Engineer: The binder covers a patch of helices and loops on an N-acetyltransferase from Macrococcus.

Target: MNIRKATINDIESIKLIYNQGIEDRIATLETDVKDNEYIKNWLFRRPEKYTTIVLHDAEEILGFATINPYSSRCAYSDVGEVSIYIDREYRGKGFGTIILLELVKIAKNNKFHKLVLFALEKNKAGNKLYEKIGFKHVGVFKEQGKIEGEYVDIVIKELLLD

Starting minibinder: MSLAMKLYLLFSENKSKLSPKQEKAMLRGMQRVFNLDDDDVDELTEEELAFLAKNGFSFSPKDPEEAIERFLEQLENFFNQ

The two are predicted to dock like this:
Amino acid sequence: MNIRKATINDIESIKLIYNQGIEDRIATLETDVKDNEYIKNWLFRRPEKYTTIVLHDAEEILGFATINPYSSRCAYSDVGEVSIYIDREYRGKGFGTIILLELVKIAKNNKFHKLVLFALEKNKAGNKLYEKIGFKHVGVFKEQGKIEGEYVDIVIKELLLD
Amino acid sequence: MSLAMKLYLLFSENKSKLSPKQEKAMLRGMQRVFNLDDDDVDELTEEELAFLAKNGFSFSPKDPEEAIERFLEQLENFFNQ
């Protein structure tokens, strides 16, 4: 297994993994599956400092992680937002920890000052992973998200990058 | 900086000193030590286990923070020969 920067050739695999997260209601507030054009616009039409990486074994993509812009406000330009998605067959096996450690290294190298993330409170495995990496709990936005007609709490975590 | 991040950065800074097989074995060793409480962590091959054991790496104690700290010390010793 190895980690590398995502390329356009990874769009189909990234889409499939992302749509698993939507279907499983564990990693995103999205309720409708996405197509290749959505993935392309999200991950491949933005400044290079917002990097996407894939974890792969040979040609099989096991997961991806990305640094998103946190805000269009200039004052927040050194803050990145983290998203991480692991293929359903590979969750709970420690791959999330490895890919996120690499993403944090990339964020430091790209001169981000801070990373933030927003997670569903019910995603206990994800929340344990973030704490292991060093993310600190900031708080909970009560009932900020809405999934299938029900309001859900959003956990906020942050990591300062020296 | 977290112990997990310290361990990963040490590996990443020195991985060019490793053969591809050694790099994979160390990465899988780190994957295991980061997830010691997980019954579903992928098993290391006999070759990977033999390489790690021969070079002074272990997966105990059971406390996750202590295990990561021990693995970090072992990795420091391995690269600072």
């Amino acid at each position: 297994m190895n980690i590398r920067k995502a390329t356009i050739n990874d769009i189909e695999s990234i889409k499939l993994i992302y749509n698993q997260g939507i279907e499983d209601r564990i990693a995103t507030l999205e309720t409708d599956v996405k197509d290749n054009e959505y993935i392309k616009n999200w991950l491949f039409r933005r400044p290079e400092k917002y990097t996407t990486i894939v974890l792969h074994d040979a040609e099989e993509i096991l997961g991806f992680a990305t640094i998103n812009p946190y805000s269009s406000r200039c004052a927040y330009s050194d803050v990145g937002e983290v998203s991480i998605y692991i293929d359903r067959e590979y969750r709970g096996k420690g791959f999330g920890t490895i890919i996120l450690l690499e993403l944090v290294k990339i964020a430091k190298n790209n001169k981000f000052h801070k990373l933030v993330l927003f997670a569903l409170e019910k995603n206990k495995a994800g929340n344990k992973l973030y704490e292991k990496i060093g993310f600190k709990h900031v708080g909970v936005f009560k009932e900020q998200g809405k999934i299938e007609g029900e309001y859900v709490d959003i956990v906020i975590k942050e990591l300062l990058l020296d | 900086m977290s112990l997990a991040m310290k361990l990963y950065l040490l590996f990443s800074e020195n991985k060019s000193k490793l053969s591809p097989k050694q790099e994979k074995a160390m990465l899988r060793g780190m994957q295991r030590v980061f997830n010691l409480d997980d019954d579903d962590v992928d098993e290391l091959t006999e070759e990977e286990l033999a390489f790690l054991a021969k070079n002074g790496f272990s997966f105990s104690p059971k406390d996750p923070e202590e295990a990561i700290e021990r693995f970090l010390e072992q990795l420091e010793n391995f690269f600072n020969q």

Analyst: Its first two helices lie across the target's hydrophobic Ile98 and Leu101, with lysines around the rim. All structures and binding effects here are computed, not measured.

Engineer: What do the binder substitutions S2A and Y8R do?

Analyst: Computed binding drops sharply, with no reliable placement for the mutant. In the parent sequence, Ser2 hydrogen-bonds to the backbone of target Ile133, while Tyr8 covers target Leu101 and hydrogen-bonds to Glu102. Removing either hydroxyl, or the ring, could be responsible.

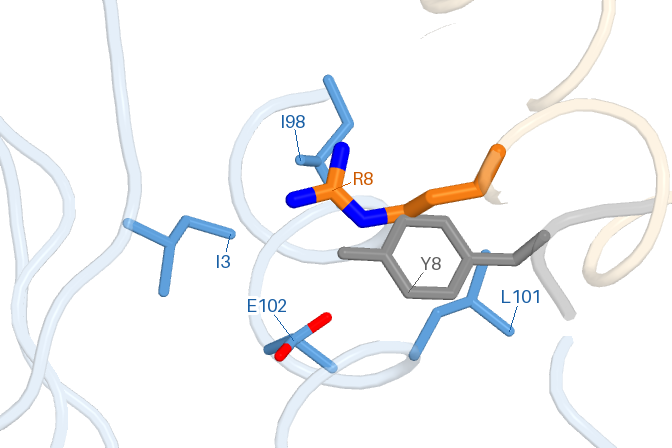
Y8R near target Leu101 and Glu102, with old side chains gray, new ones orange and target residues blue. In every panel, a dashed line is a polar contact in that particular model; only those that persist from model to model count as bonds in the text.

Engineer: And A4H, K24H and D42F?

Analyst: Predicted affinity holds steady. His4 reaches target Leu101 and Lys132, and His24 hydrogen-bonds to the target's Met1 backbone, but Phe42 forfeits a salt bridge to target Lys93. Gains and losses may cancel.

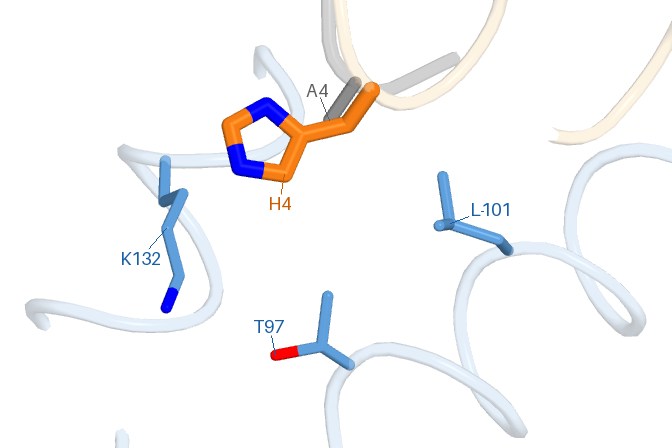
A4H beside target Thr97, Leu101 and Lys132.

Engineer: What about Y8H with S12Q?

Analyst: This mutant comes out far behind in the prediction, without a trustworthy pose. Histidine may be too short to replace tyrosine, or glutamine may disrupt Ser12's hydrogen bond to target Lys105.

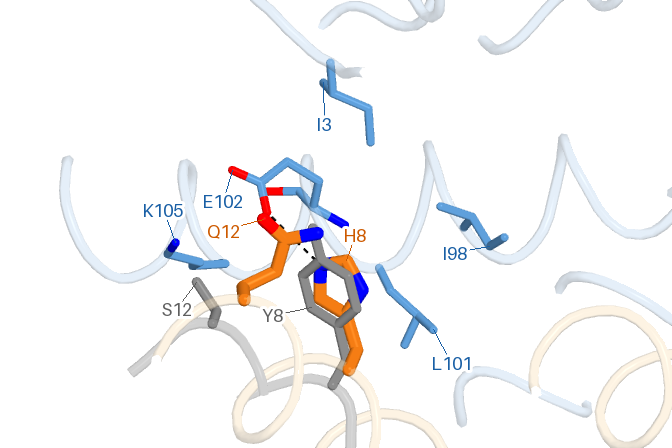
Y8H and S12Q near target Leu101, Glu102 and Lys105.

Engineer: In the second helix, R28I, Q31W and F34Q?

Analyst: Predicted affinity falls steeply, and the placement is uncertain. Arg28 normally touches target Met1, Gln31 lies against target Gly94, Phe95 and Ile98, and Phe34 covers target Thr97, Ile98 and Leu101. Tryptophan might crowd the interface, while glutamine replaces a hydrophobic ring.

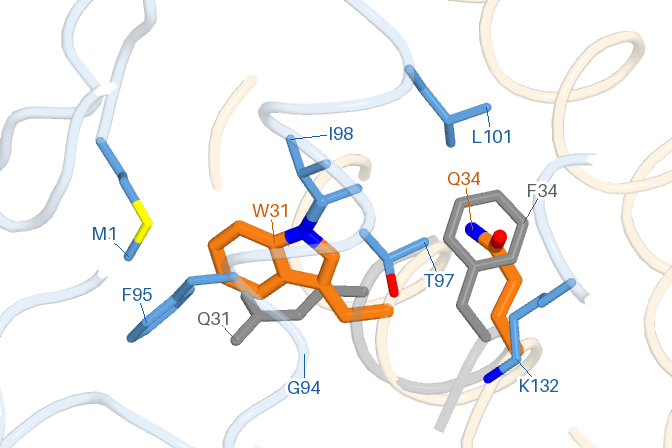
Q31W and F34Q near target Gly94, Phe95, Ile98 and Leu101.

Engineer: How about D40N and D42I, in the following loop?

Analyst: Computed binding goes up, making this the parent sequence. Ile42 rests against target Lys93 in place of the salt bridge, and Asn40 only grazes target Gly92. Shedding two neighboring negative charges may help, though the contacts don't establish why.

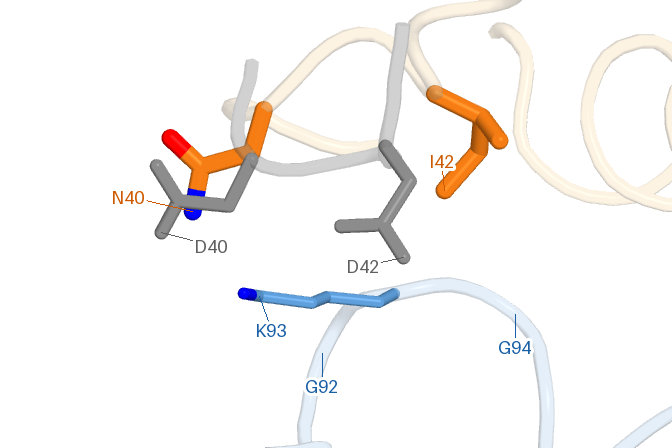
D42I and D40N near target Gly92, Lys93 and Gly94, with the earlier binder superimposed on the new pose.

Engineer: What happens with M5P and M30L?

Analyst: The mutant comes out behind in the prediction. Met5 spans target Leu101, Val104 and Lys105; proline keeps Leu101 and gains Ile133, but Ser2's hydrogen bond disappears. Proline may distort the helix's start. Leu30 also loses a faint contact with target Ile98.

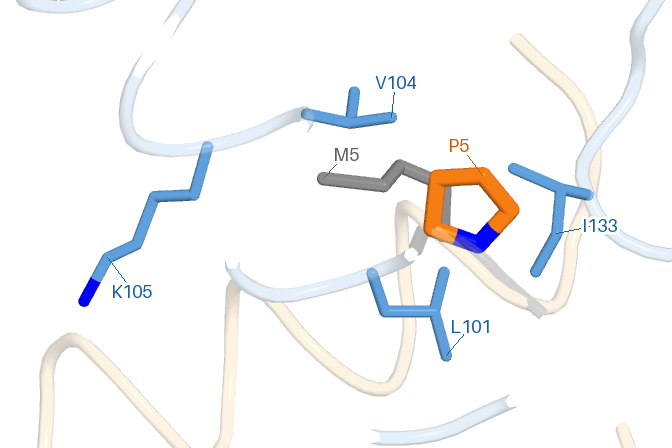
M5P among target Leu101, Val104, Lys105 and Ile133.

Engineer: A4I together with Y8K?

Analyst: Computed binding goes far down, with no dependable pose. Lysine could pair with target Glu102 but lacks tyrosine's flat face for Leu101. The bulkier Ile4, beside that same leucine, may share the blame.

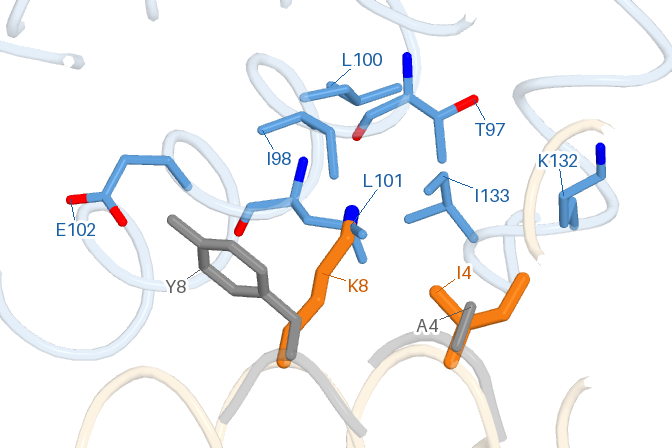
Y8K and A4I near target Leu101, Glu102 and Lys132, overlaid on the parent's pose.

Engineer: And Y8H, F34P and I42D?

Analyst: Predicted affinity plunges, and the binder's position is unresolved. Both original rings over target Leu101 are replaced, proline may disturb the second helix, and a charge returns beside target Lys93. Their effects can't be separated.

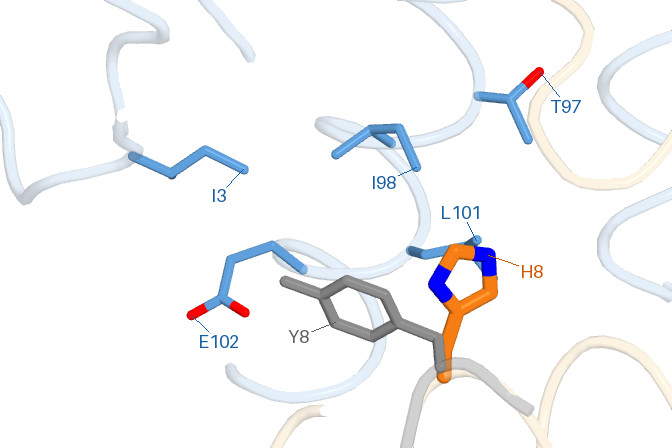
Y8H near target Ile98, Leu101 and Glu102, overlaid on the parent's pose.

Engineer: What of E23Q, Q31I and I42L?

Analyst: This one comes out ahead in the prediction and becomes the parent sequence. Ile31 sets a nonpolar side chain against target Gly94, Phe95 and Ile98, plausibly suiting them better than an amide. Gln23 and Leu42 touch the target only lightly. Binder Ala4, Tyr8 and Lys24 also gain contacts, so credit is uncertain.

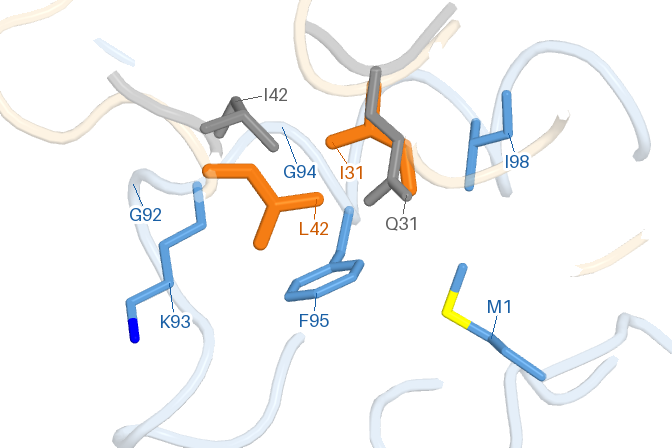
Q31I and I42L near target Lys93, Gly94, Phe95 and Ile98.

Engineer: F11Y with I31A?

Analyst: Predicted affinity rises, and both substitutions carry forward. Ala31 keeps target Gly94 and Phe95 but gives up Ile98, while binder Lys24, Arg28 and Phe34 gain contacts with target Asp57, Phe95 and Lys132, respectively. A smaller side chain may let the helix settle closer, though the first helix loses some packing. Tyr11 makes no lasting target contact but could act indirectly.

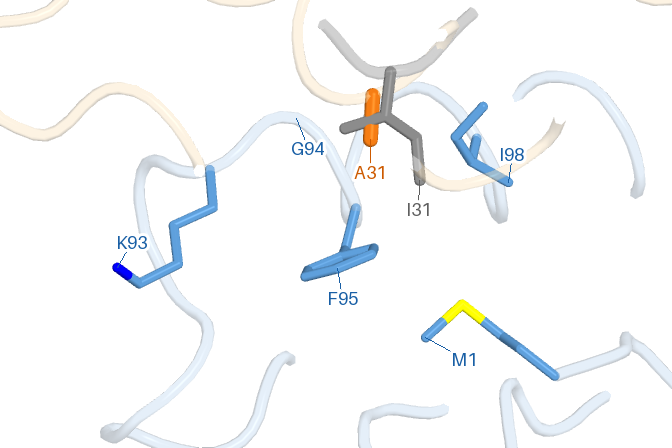
I31A beside target Gly94, Phe95 and Ile98.

Engineer: How do D37W and L42R fare?

Analyst: Computed binding goes down heavily. Trp37 leans on target Lys132 but sacrifices the salt bridge to Lys128. Arg42 abandons leucine's contacts with target Lys93 and Phe95, perhaps repelled by the lysine.

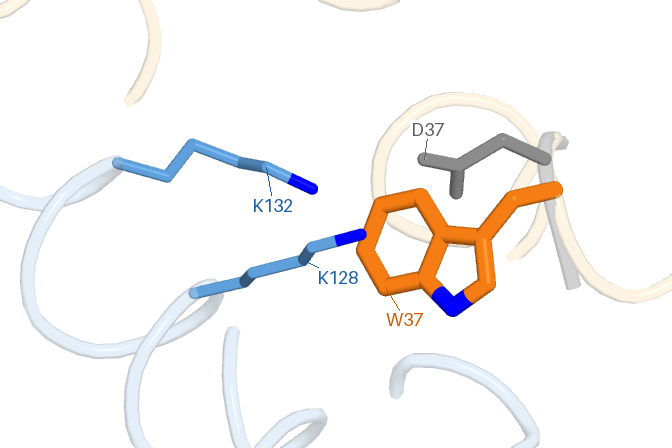
D37W near target Lys128 and Lys132.

Engineer: And A4I, N40D and L44E?

Analyst: They come out far behind in the prediction. Ile4 adds target Lys132 to its Leu101 contact, yet binder Leu27 and Met30 lose target Ile98, and Arg28 loses Phe95. Asp40 remains peripheral and Glu44 has no stable target contact, so the added charges might alter the binder's own fold.

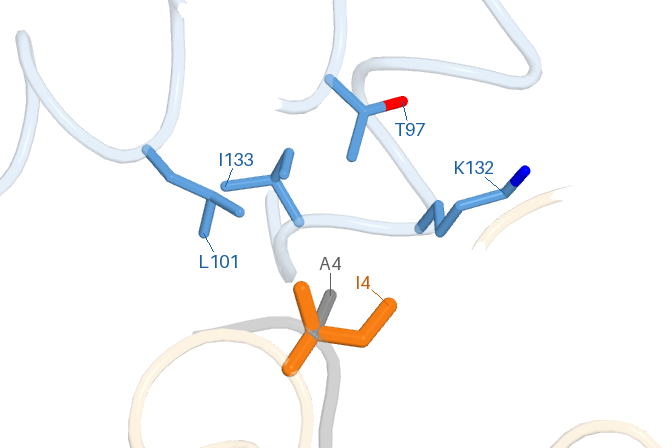
A4I near target Thr97, Leu101, Lys132 and Ile133.

Engineer: What about L27S and N35Y?

Analyst: Predicted affinity falls a long way. Ser27 trades hydrophobic contact with target Met1 and Ile98 for a hydrogen bond to the Met1 backbone. Tyr35 lies along the target's loop but loses asparagine's hydrogen bond to the Gly92 backbone. Binder Lys24 and Arg28 shed contacts too, suggesting a shifted helix.

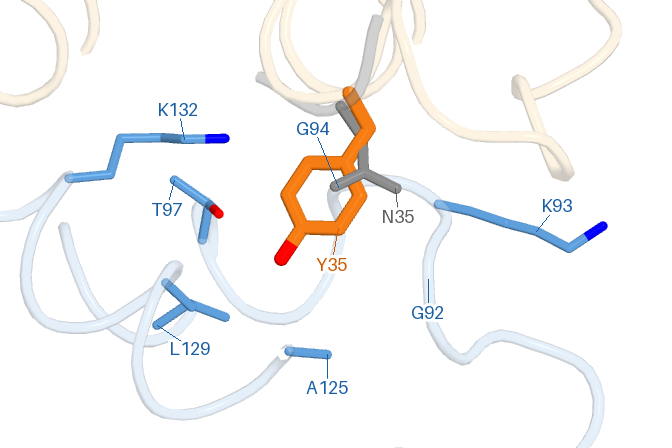
N35Y beside target Gly92, Lys93 and Gly94.

Engineer: S2T, A4E and E69A?

Analyst: Computed binding is essentially unchanged, so the parent sequence stays. Thr2 loses the hydrogen bond to target Ile133, Glu4 still meets target Leu101, and position 69 remains off the interface.

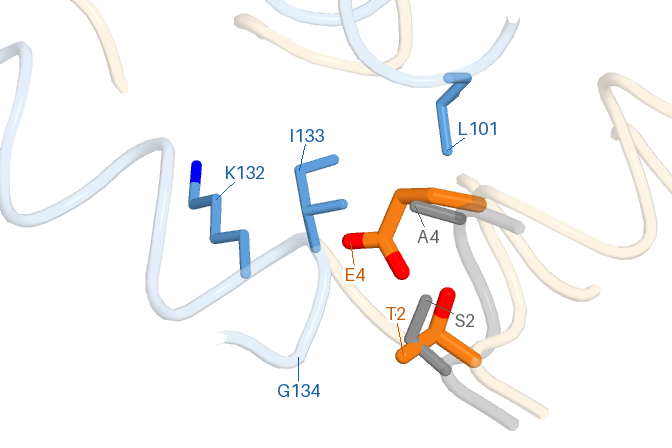
S2T and A4E near target Leu101, Lys132, Ile133 and Gly134.

Engineer: And S2T with K15E?

Analyst: The prediction comes out about level. Thr2 again lacks that hydrogen bond, suggesting it is dispensable, and position 15 just brushes target Asn2 with either charge.

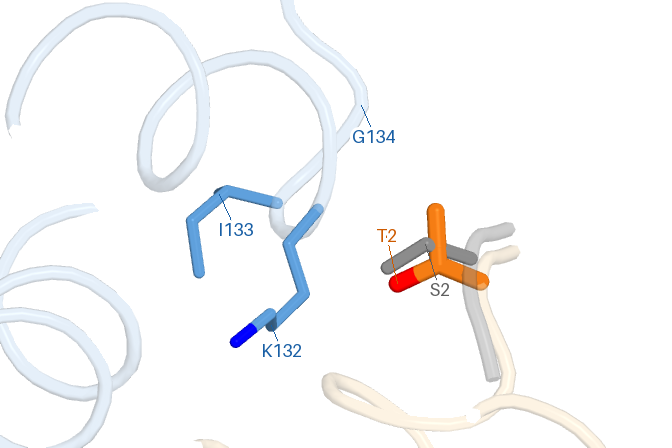
S2T beside target Lys132, Ile133 and Gly134.

Engineer: Which design is best overall?

Analyst: The one carrying F11Y, E23Q, Q31A, D40N and D42L. It comes out far ahead of the start in the prediction, with a confidently modelled interface.

Final sequence: MSLAMKLYLLYSENKSKLSPKQQKAMLRGMARVFNLDDDNVLELTEEELAFLAKNGFSFSPKDPEEAIERFLEQLENFFNQ

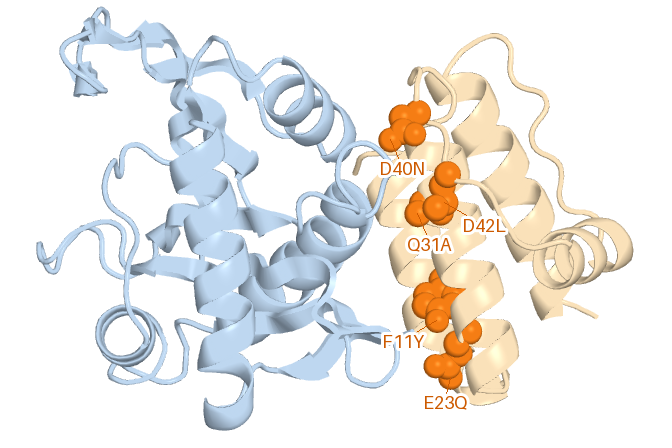
The final complex, with the target pale blue, the binder pale orange and side chains that differ from the start as orange spheres.

Engineer: So what does this target want?

Analyst: The predictions favor hydrophobic cover for its Ile98 and Leu101, supplied by binder Met5, Tyr8, Leu27, Met30 and Phe34. They favor a small nonpolar residue at binder position 31, facing target Gly94 and Phe95, and an uncharged aliphatic one at 42, beside target Lys93. Around the edge, the best design pairs binder Tyr8 with target Glu102, Ser12 with Lys105, Lys24 with Asp57, Asn35 with the Gly92 backbone, and Asp37 with Lys128.

The predictions argue against replacing Tyr8 or Phe34, putting proline in the contacting helices, making position 27 polar, or placing arginine at 42. Each substitution arrives with others, so these preferences remain inferences.